Tuning a minibinder against a CtsR family regulator

The target is a CtsR family transcriptional regulator from a Bacillota bacterium. The site lies toward its C-terminus, where helices and a connecting loop present a mix of hydrophobic and charged side chains.

Target sequence: MASLADLIESYIKQQLRRSENQAIAISRAQLAELFSCVPSQINYVLTTRFTMERGYMIESRRGGGGYIRIVRVDKSDRPRMAEQLLLEIGDEISESQAEQFLASFRELGVLSDKQKRVIRALLQRETAQIGQGRARLRASLLRSLVILIMQCNNENEV

Starting binder: NERRERVLDALREFLERVRRNGADSEETIEKFPEAIKAALLAILFDDDMADEVEEVLEEFRRQ

Here is the predicted structure of the unmutated complex.
């Protein structure tokens, strides 16, 4: 007999399979209502079944009423994920958009608090020294960060 | 050790050139993308290196 946790896990995995980007957004309250359970049961499933070791990243939305974003990341999908992130950064990016990227990487556990702080300081200092092309330099540095993160994850496999 | 020192020295050299070439810093930055990539890589893999990078940034902020 499948447990409630098993049913919740299967539902989330099914929604990820149907998504184009290997990612879904759903609220903990909606999941709890759908399965007639308390939000703490949803948190239990997320923390035990959707871990980085199992190939998942979880992102919490600030001020979104308990919305979460669940992303499936495996070896075969890493080039597609990197390509999509690079497209979102583009050739120019604002300071606020770049901060949103760093905050997302912190929430996803890709960066520690220290790593985020030092990377932000490096990016801010280097763009502060130029007048024109600031947004272009920022995008170039952030794209380099994404590539390095994906390369590091590949080298640390096993 | 030797690799760590090379990264920090490259970062210091890069920051110094940006300070000296402020009006033309786009060209300076394009010439030294490897120094920035090495610093980013060091921050990603070594918390002690992240502290060292932060100390270098503090040095140049005081100047």
């Amino acid at each position: 007999m499948a447990s409630l946790a098993d049913l919740i896990e299967s539902y989330i995995k099914q929604q990820l399979r149907r998504s184009e980007n290997q990612a879904i957004a759903i609220s903990r309250a909606q999941l709890a209502e759908l399965f007639s359970c308390v939000p703490s049961q949803i948190n239990y499933v997320l923390t035990t079944r959707f871990t980085m070791e199992r190939g998942y990243m979880i992102e919490s939305r600030r001020g979104g009423g308990g919305y979460i974003r669940i992303v499936r990341v495996d070896k075969s999908d890493r080039p597609r994920m990197a390509e999509q992130l690079l497209l979102e950064i583009g050739d120019e990016i604002s300071e606020s958009q770049a901060e949103q990227f760093l905050a997302s990487f912190r929430e996803l556990g890709v960066l520690s608090d220290k790593q985020k702080r030092v990377i932000r300081a490096l990016l801010q200092r280097e763009t502060a020294q130029i007048g024109q092309g600031r947004a272009r330099l920022r995008a170039s540095l952030l794209r380099s960060l994404v590539i390095l993160i994906m390369q590091c994850n590949n080298e640390n496999e096993v | 050790n030797e690799r760590r020192e090379r990264v920090l020295d490259a970062l210091r050299e890069f920051l110094e050139r940006v300070r000296r070439n402020g009006a033309d810093s786009e060209e300076t930055i394009e010439k030294f993308p490897e120094a920035i990539k090495a610093a980013l890589l060091a921050i990603l893999f070594d918390d002690d290196m992240a502290d060292e990078v932060e100390e270098v940034l503090e040095e140049f902020r005081r100047q």

The binder has 63 residues in three helices, so residues numbered up to 63 are the binder's, and those above 100 are the target's. Every structure and binding effect here is a computed prediction, with nothing measured. Each step mutates the reference, meaning the best design so far, and is compared with it. The first reference is the starting binder, which cannot be placed reliably on the target.

1. L40 sits in helix 2 and R61 in helix 3, neither with known contacts. Would you keep the L40Y/R61Q variant or drop it? Drop it; predicted binding suffers. Its placement is also uncertain, so no contact explains the loss.

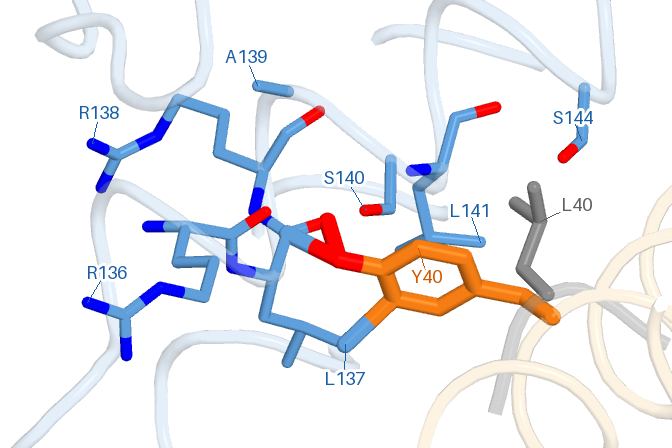
L40Y near target S140, L141 and S144, with the old binder laid onto the new pose; old side chains are gray, new ones orange and target residues blue. Only one of the repeated predictions is pictured each time, with dashes for its possible hydrogen bonds; a bond that most other predictions lack is treated as absent in the text.

2. S25 is in a loop, and its partners, like those of L40, are unknown. What does S25T/L40V do to the modelled strength of the complex? Nothing notable, so the reference stays. T25 finds no lasting partner, and V40 only grazes I119, L122, L145 and L148, perhaps too lightly to help.

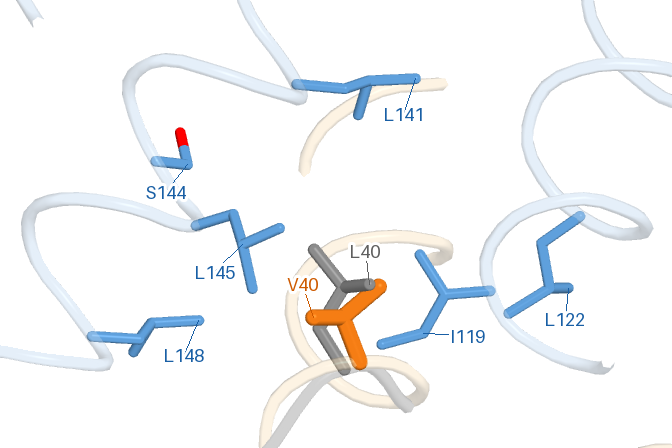
L40V beside target I119, L122, L145 and L148.

3. D24 lies in the same loop, again without known contacts. Is the D24N variant predicted to bind more tightly or more loosely? More tightly, and it becomes the reference. N24 has no stable contact with the target, so any benefit from removing the negative charge is probably indirect.

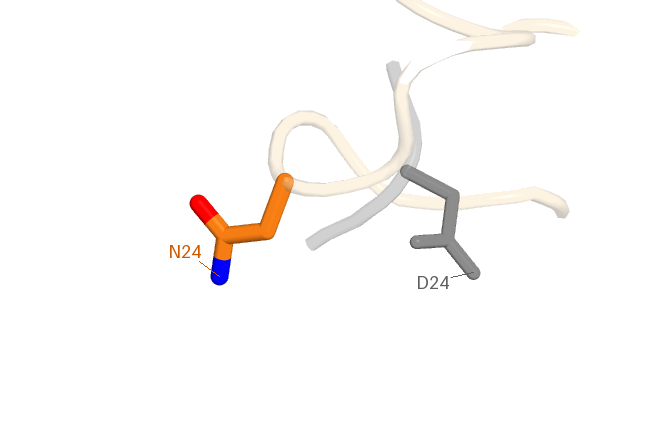
D24N, with the old binder laid onto the new pose and no target residue close enough to draw.

4. P33 in helix 2 brushes L141, while A50 in helix 3 just reaches K114, Q115 and V118. Does P33E/A50I leave the target bound more firmly? Yes, far more firmly in the model, and both mutations carry forward. E33 lies against L137 and hydrogen-bonds to S140, and I50 rests on K114 and Q115. L15, V18 and F32 gain contacts along E126 to I130, though others go, including the R3 salt bridge to E155. Removing proline may steady the helix and isoleucine may fill space better, but their shares cannot be separated.

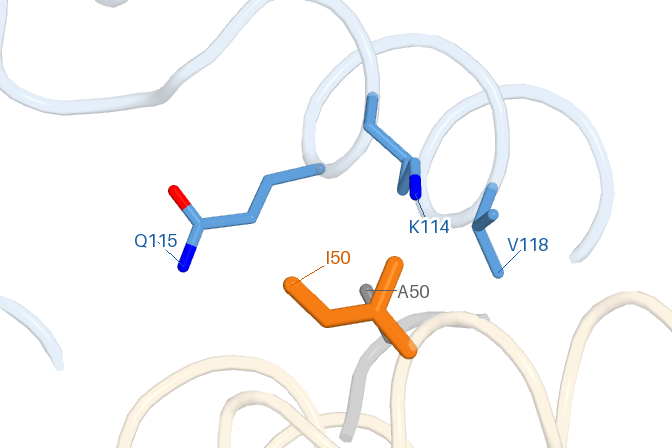
A50I beside target K114, Q115 and V118.

5. Loop residue A23 grazes I130, and F32 in helix 2 leans on E126 and I130. What's the likely effect of A23G/F32L? Likely a gain in binding, making this the reference. G23 has no lasting contact, L32 meets its partners only lightly, and V18 leaves Q129. These thinner contacts do not explain the gain.

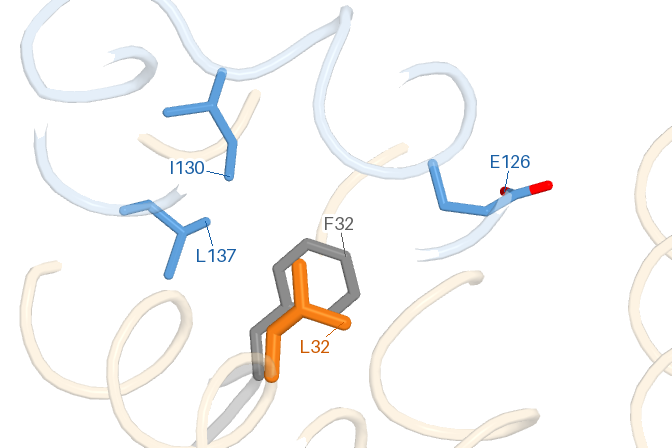
F32L beside target E126, I130 and L137.

6. E33 holds L137 and S140, I36 in helix 2 nestles against L122 and L141, and R61 lies along the like-charged R125. Would you keep E33F/I36L/R61D or drop it? Drop it; predicted binding suffers badly, and the binder can no longer be placed reliably. Phenylalanine cannot make the hydrogen bond to S140, which may matter, but any of the three mutations could contribute.

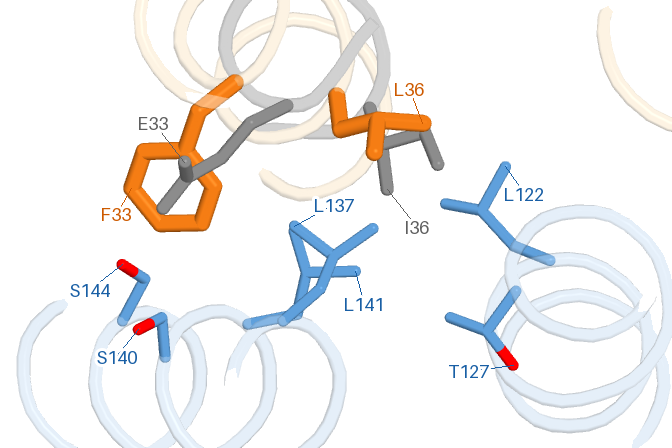
E33F and I36L among target L122, L137, S140 and L141.

7. I36 spans the target's L122 and L141. What does I36A alone do to the computed strength of the complex? It weakens it. A36 reaches only L141, and neighbouring contacts rearrange, with L11 leaving L122 and K37 leaving L141. Alanine is probably too small to fill the space between these leucines.

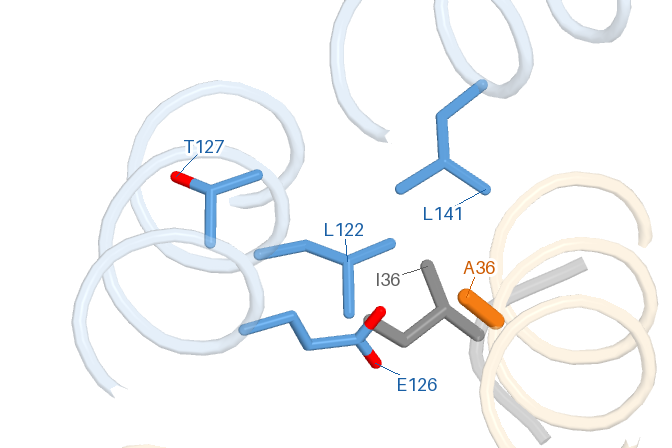
I36A beside target L122 and L141.

8. R61 rests against R125, positive charge beside positive charge. Should the R61A variant bind more tightly or more loosely? Neither; it is predicted to bind about as well, and the reference stays. A61 hardly reaches R125, and the binder's E58 loses its salt bridge to that residue. Relief from repulsion may offset the lost contacts, or this edge may matter little.

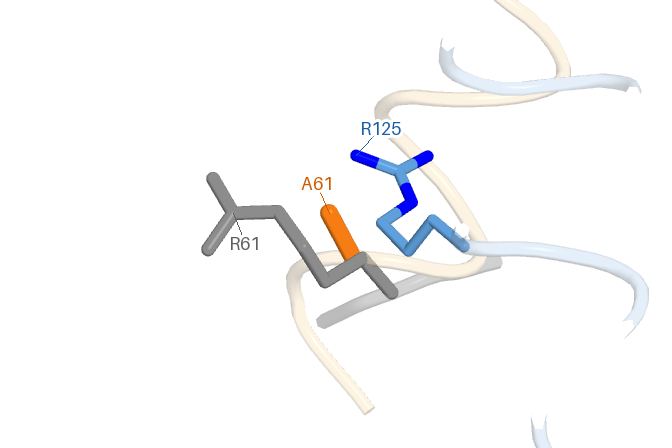
R61A beside target R125.

9. I36 contacts L122 and L141, and L40, one turn along, sits against I119 and L123. Does I36A/L40I leave the target held more firmly? No, far less firmly by prediction. A36 keeps only L141, and I40 merely skims L122, L141, L145 and L148. The K37 hydrogen bond to S144 goes, as does V53's contact with L122. The loss exceeds that of I36A alone, suggesting that isoleucine's branch near the backbone fits poorly at 40, at least beside A36.

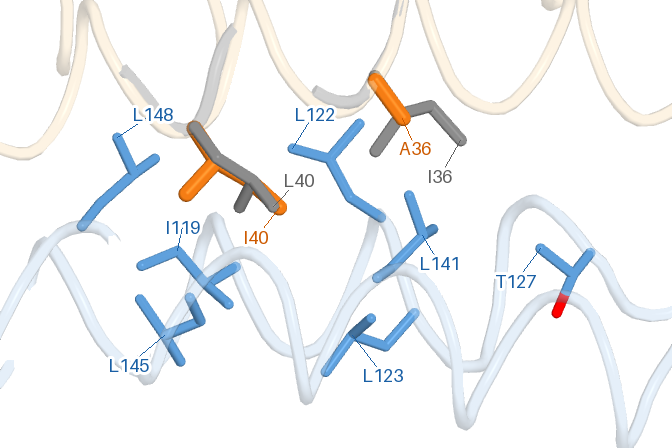
L40I and I36A among target I119, L122, L123 and L141.

10. L11 in helix 1 touches L122, and L41 in helix 2 touches L148. L57 in helix 3 meets L122 and E126 and has a backbone hydrogen bond with R125. What's the likely effect of L11Y/L41Y/L57M? Likely a large loss in binding. Y11 keeps L122 and adds a hydrogen bond to E126, Y41 keeps L148, and M57 shifts to A121 and L122, giving up E126 and R125. L15, K37 and L40 also lose contacts. The bulky rings may disturb the fit, though no single mutation can be blamed.

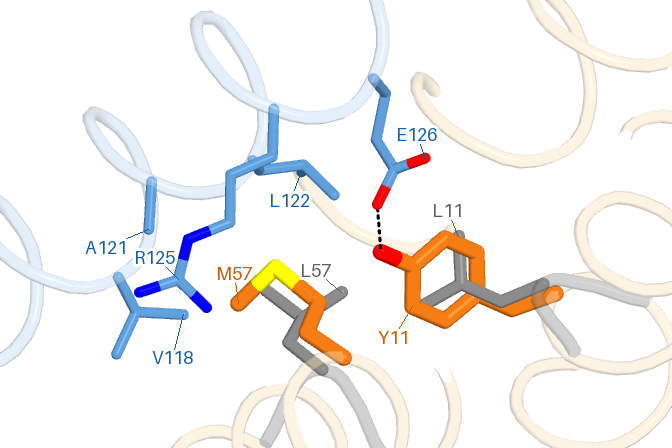
L57M and L11Y around target A121, L122, R125 and E126.

11. S25 has no lasting target partner, and R61 lies along R125. Would you keep S25D/R61A or drop it? Either way; predicted binding hardly shifts, so the reference stands. D25 stays unengaged and E58 again loses its salt bridge. The binder's R19 pairs with E126 but also nears the like-charged R125, and K37 gains a hydrogen bond to S140. Since R61A alone changes little, S25D seems to add little.

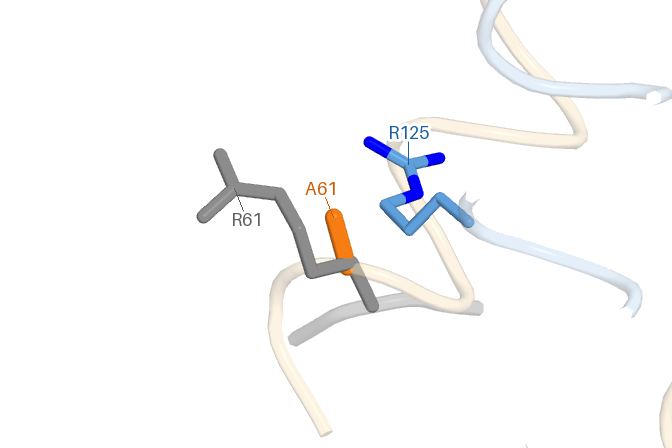
R61A next to target R125.

12. E33 lies against L137 and hydrogen-bonds to S140. What does E33I do to the modelled strength of the complex? It weakens it greatly, leaving no dependable placement. Here the mutation stands alone. Like phenylalanine earlier, isoleucine has no polar tip, so this spot probably favors a flexible side chain that can both cover L137 and bond to S140.

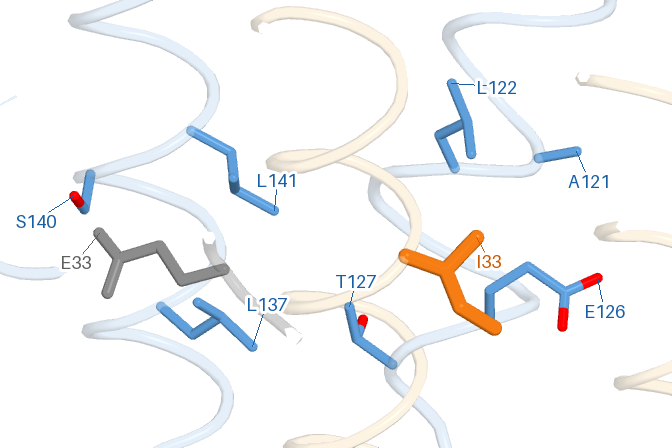
E33I near target L137, S140 and L141, with the variant laid onto the earlier design's pose.

13. I36 sits between L122 and L141, and R61 beside R125. Is the I36A/R61A variant expected to bind more tightly or more loosely? More loosely. Both alanines make only faint contact. The binder's F14 moves onto L122, L137 and L141, while L11, E33 and K37 lose their hold on those residues. The result resembles I36A alone, pointing to the missing isoleucine, for which F14 apparently cannot compensate.

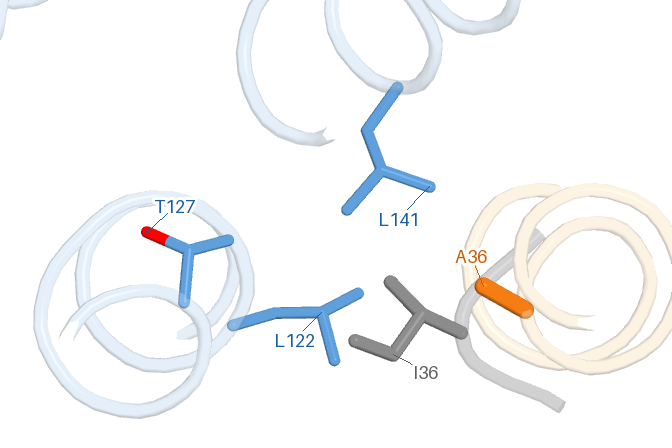
I36A beside target L122, T127 and L141.

14. I36 contacts L122 and L141. I43 in helix 2 covers Q115, V118 and I119, with a backbone hydrogen bond to Q115, and I50 meets K114 and Q115. Does I36Q/I43V/I50V leave the target bound more firmly? No, less firmly in the model. Q36 trades L122 for a hydrogen bond to E126, V43 keeps its backbone bond but loses V118, and V50 trades Q115 for V118. Each mutation removes hydrophobic bulk, which the new polar contacts probably fail to repay.

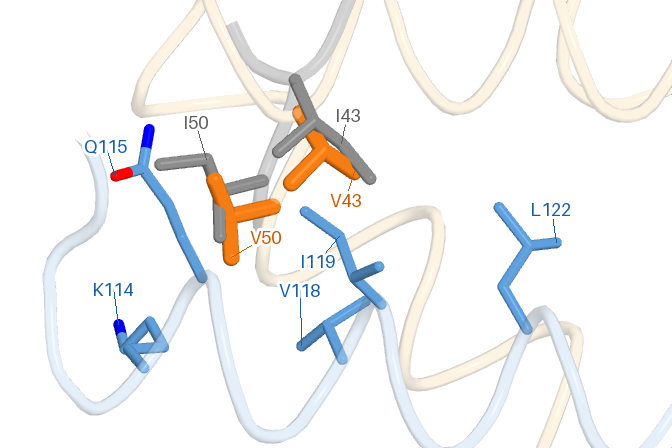
I43V and I50V beside target K114, Q115, V118 and I119.

15. V53 in helix 3 rests on V118 and L122, sharing the latter with I36. What's the likely effect of I36Q/V53I? Likely a large loss in binding. Q36 again bonds to E126 and leaves L122, I53 only brushes V118, and L11 comes off L122 too. Uncovering that leucine is a plausible cause, though neither mutation is tested alone.

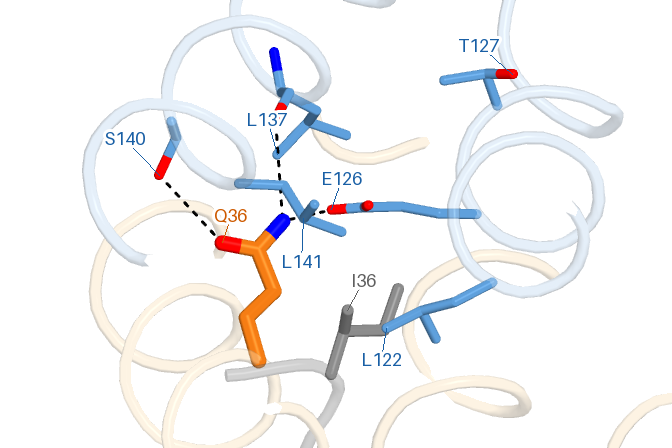
I36Q among target L122, E126 and L141.

16. V7 and F14 in helix 1 have no stable target contacts, and F45 in helix 2 touches C152. Would you keep V7I/F14S/F45R or drop it? Keep it; predicted binding improves, and this is the new reference. R45 retains C152 and adds a salt bridge to E155. I7 and S14 stay off the target, while I29 gains L137 and L32 settles onto I130. The charge pair is an appealing explanation, but the helix 1 mutations may contribute by adjusting the binder's fold.

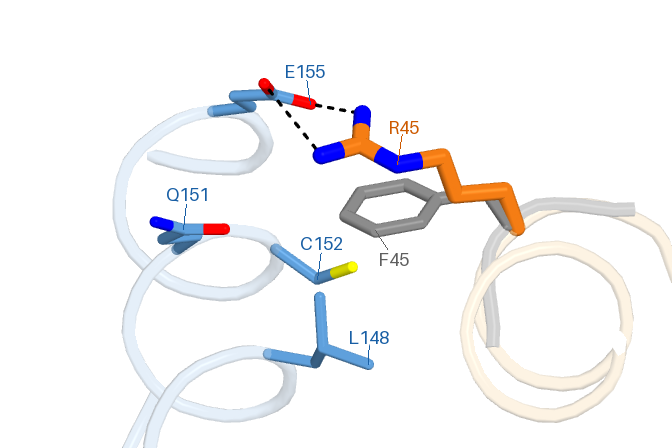
F45R beside target C152 and E155.

17. L44 in helix 2 sits among L145, L148 and I149. E54 in helix 3 pairs with R117 and touches V118, and R61 lies along R125. What does L44Q/E54W/R61Y do to the computed strength of the complex? It weakens it severely, and the placement becomes unreliable. Glutamine is polar where the target is hydrophobic, and tryptophan cannot form the salt bridge. Either could be costly, and a role for Y61 cannot be excluded.

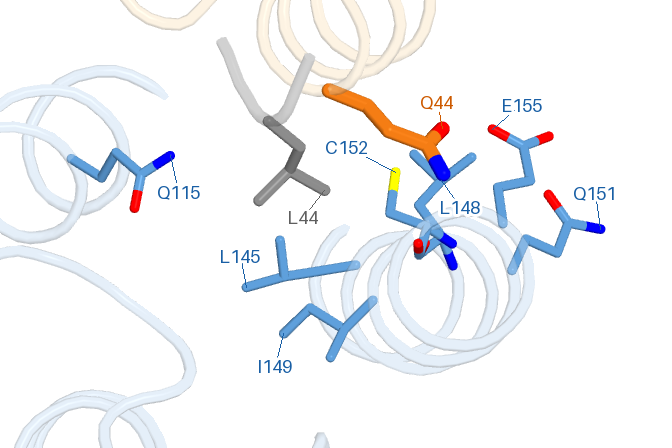
L44Q near target L145, L148 and I149, with the variant laid onto the earlier design's pose.

18. R45 touches C152 and pairs with E155. Should the R45K variant bind more tightly or more loosely? Neither; it is predicted to bind about as well, so arginine stays. K45 preserves both interactions, suggesting that either long, positive side chain serves.

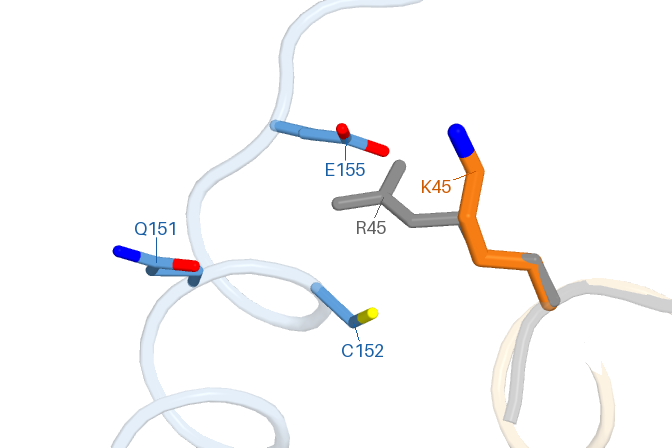
R45K beside target C152 and E155.

19. I29 in helix 2 contacts I130 and L137, and V53 contacts V118 and L122. Does I29L/V53L leave the target held more firmly? No, about as firmly by prediction, and the reference stays. L29 keeps only I130, L53 just grazes V118, and V18 and L32 slip off I130. The contacts do not explain why these losses cost so little.

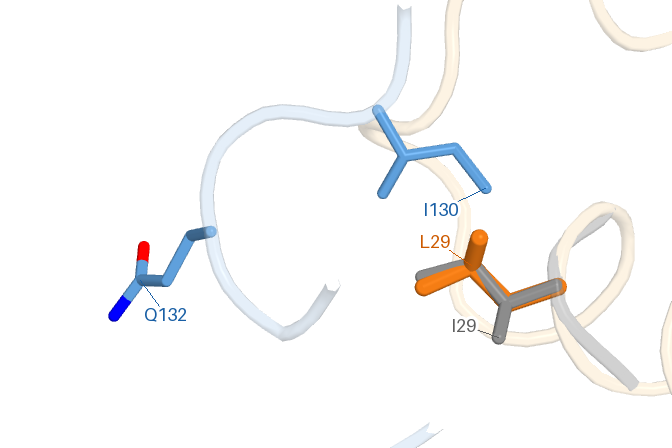
I29L near target I130 and Q132, with the old binder laid onto the new pose.

The best design is the one from step 16, carrying V7I/F14S/A23G/D24N/F32L/P33E/F45R/A50I. It is predicted to bind far better than the start, with a confidently modelled interface.

Final binder: NERRERILDALRESLERVRRNGGNSEETIEKLEEAIKAALLAILRDDDMIDEVEEVLEEFRRQ

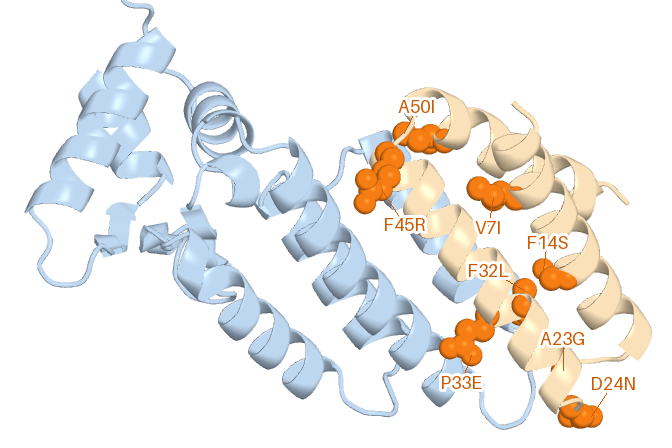
The final complex, with the target pale blue, the binder pale orange and side chains that differ from the start as orange spheres.

What does this target want from a binder? The predictions favor a hydrophobic face centred on helix 2: I36 between L122 and L141, L40 against I119 and L123, I43 over V118 and I119, and L44 among L145, L148 and I149. L11, V53 and L57 surround L122, L41 covers L148, and I50 lies over K114, Q115 and V118. Of these, only I36 is tested alone.

Around that face, the predictions favor polar side chains matched to their partners. The clearest case is glutamate at 33, reaching L137 and S140. Arginine or lysine at 45 pairs with E155, K37 bonds to S144, and D51, E54 and E58 meet the target's K114, R117 and R125. Position 61 tolerates alanine, and 25 appears permissive.

The models argue against isoleucine or phenylalanine at 33 and against shrinking I36. More tentatively, since the evidence comes from combined mutations, they discourage glutamine at 36 or 44 and bulky aromatics in place of the interface leucines. A new hydrogen bond to E126 does not rescue a variant whose hydrophobic fit is disturbed.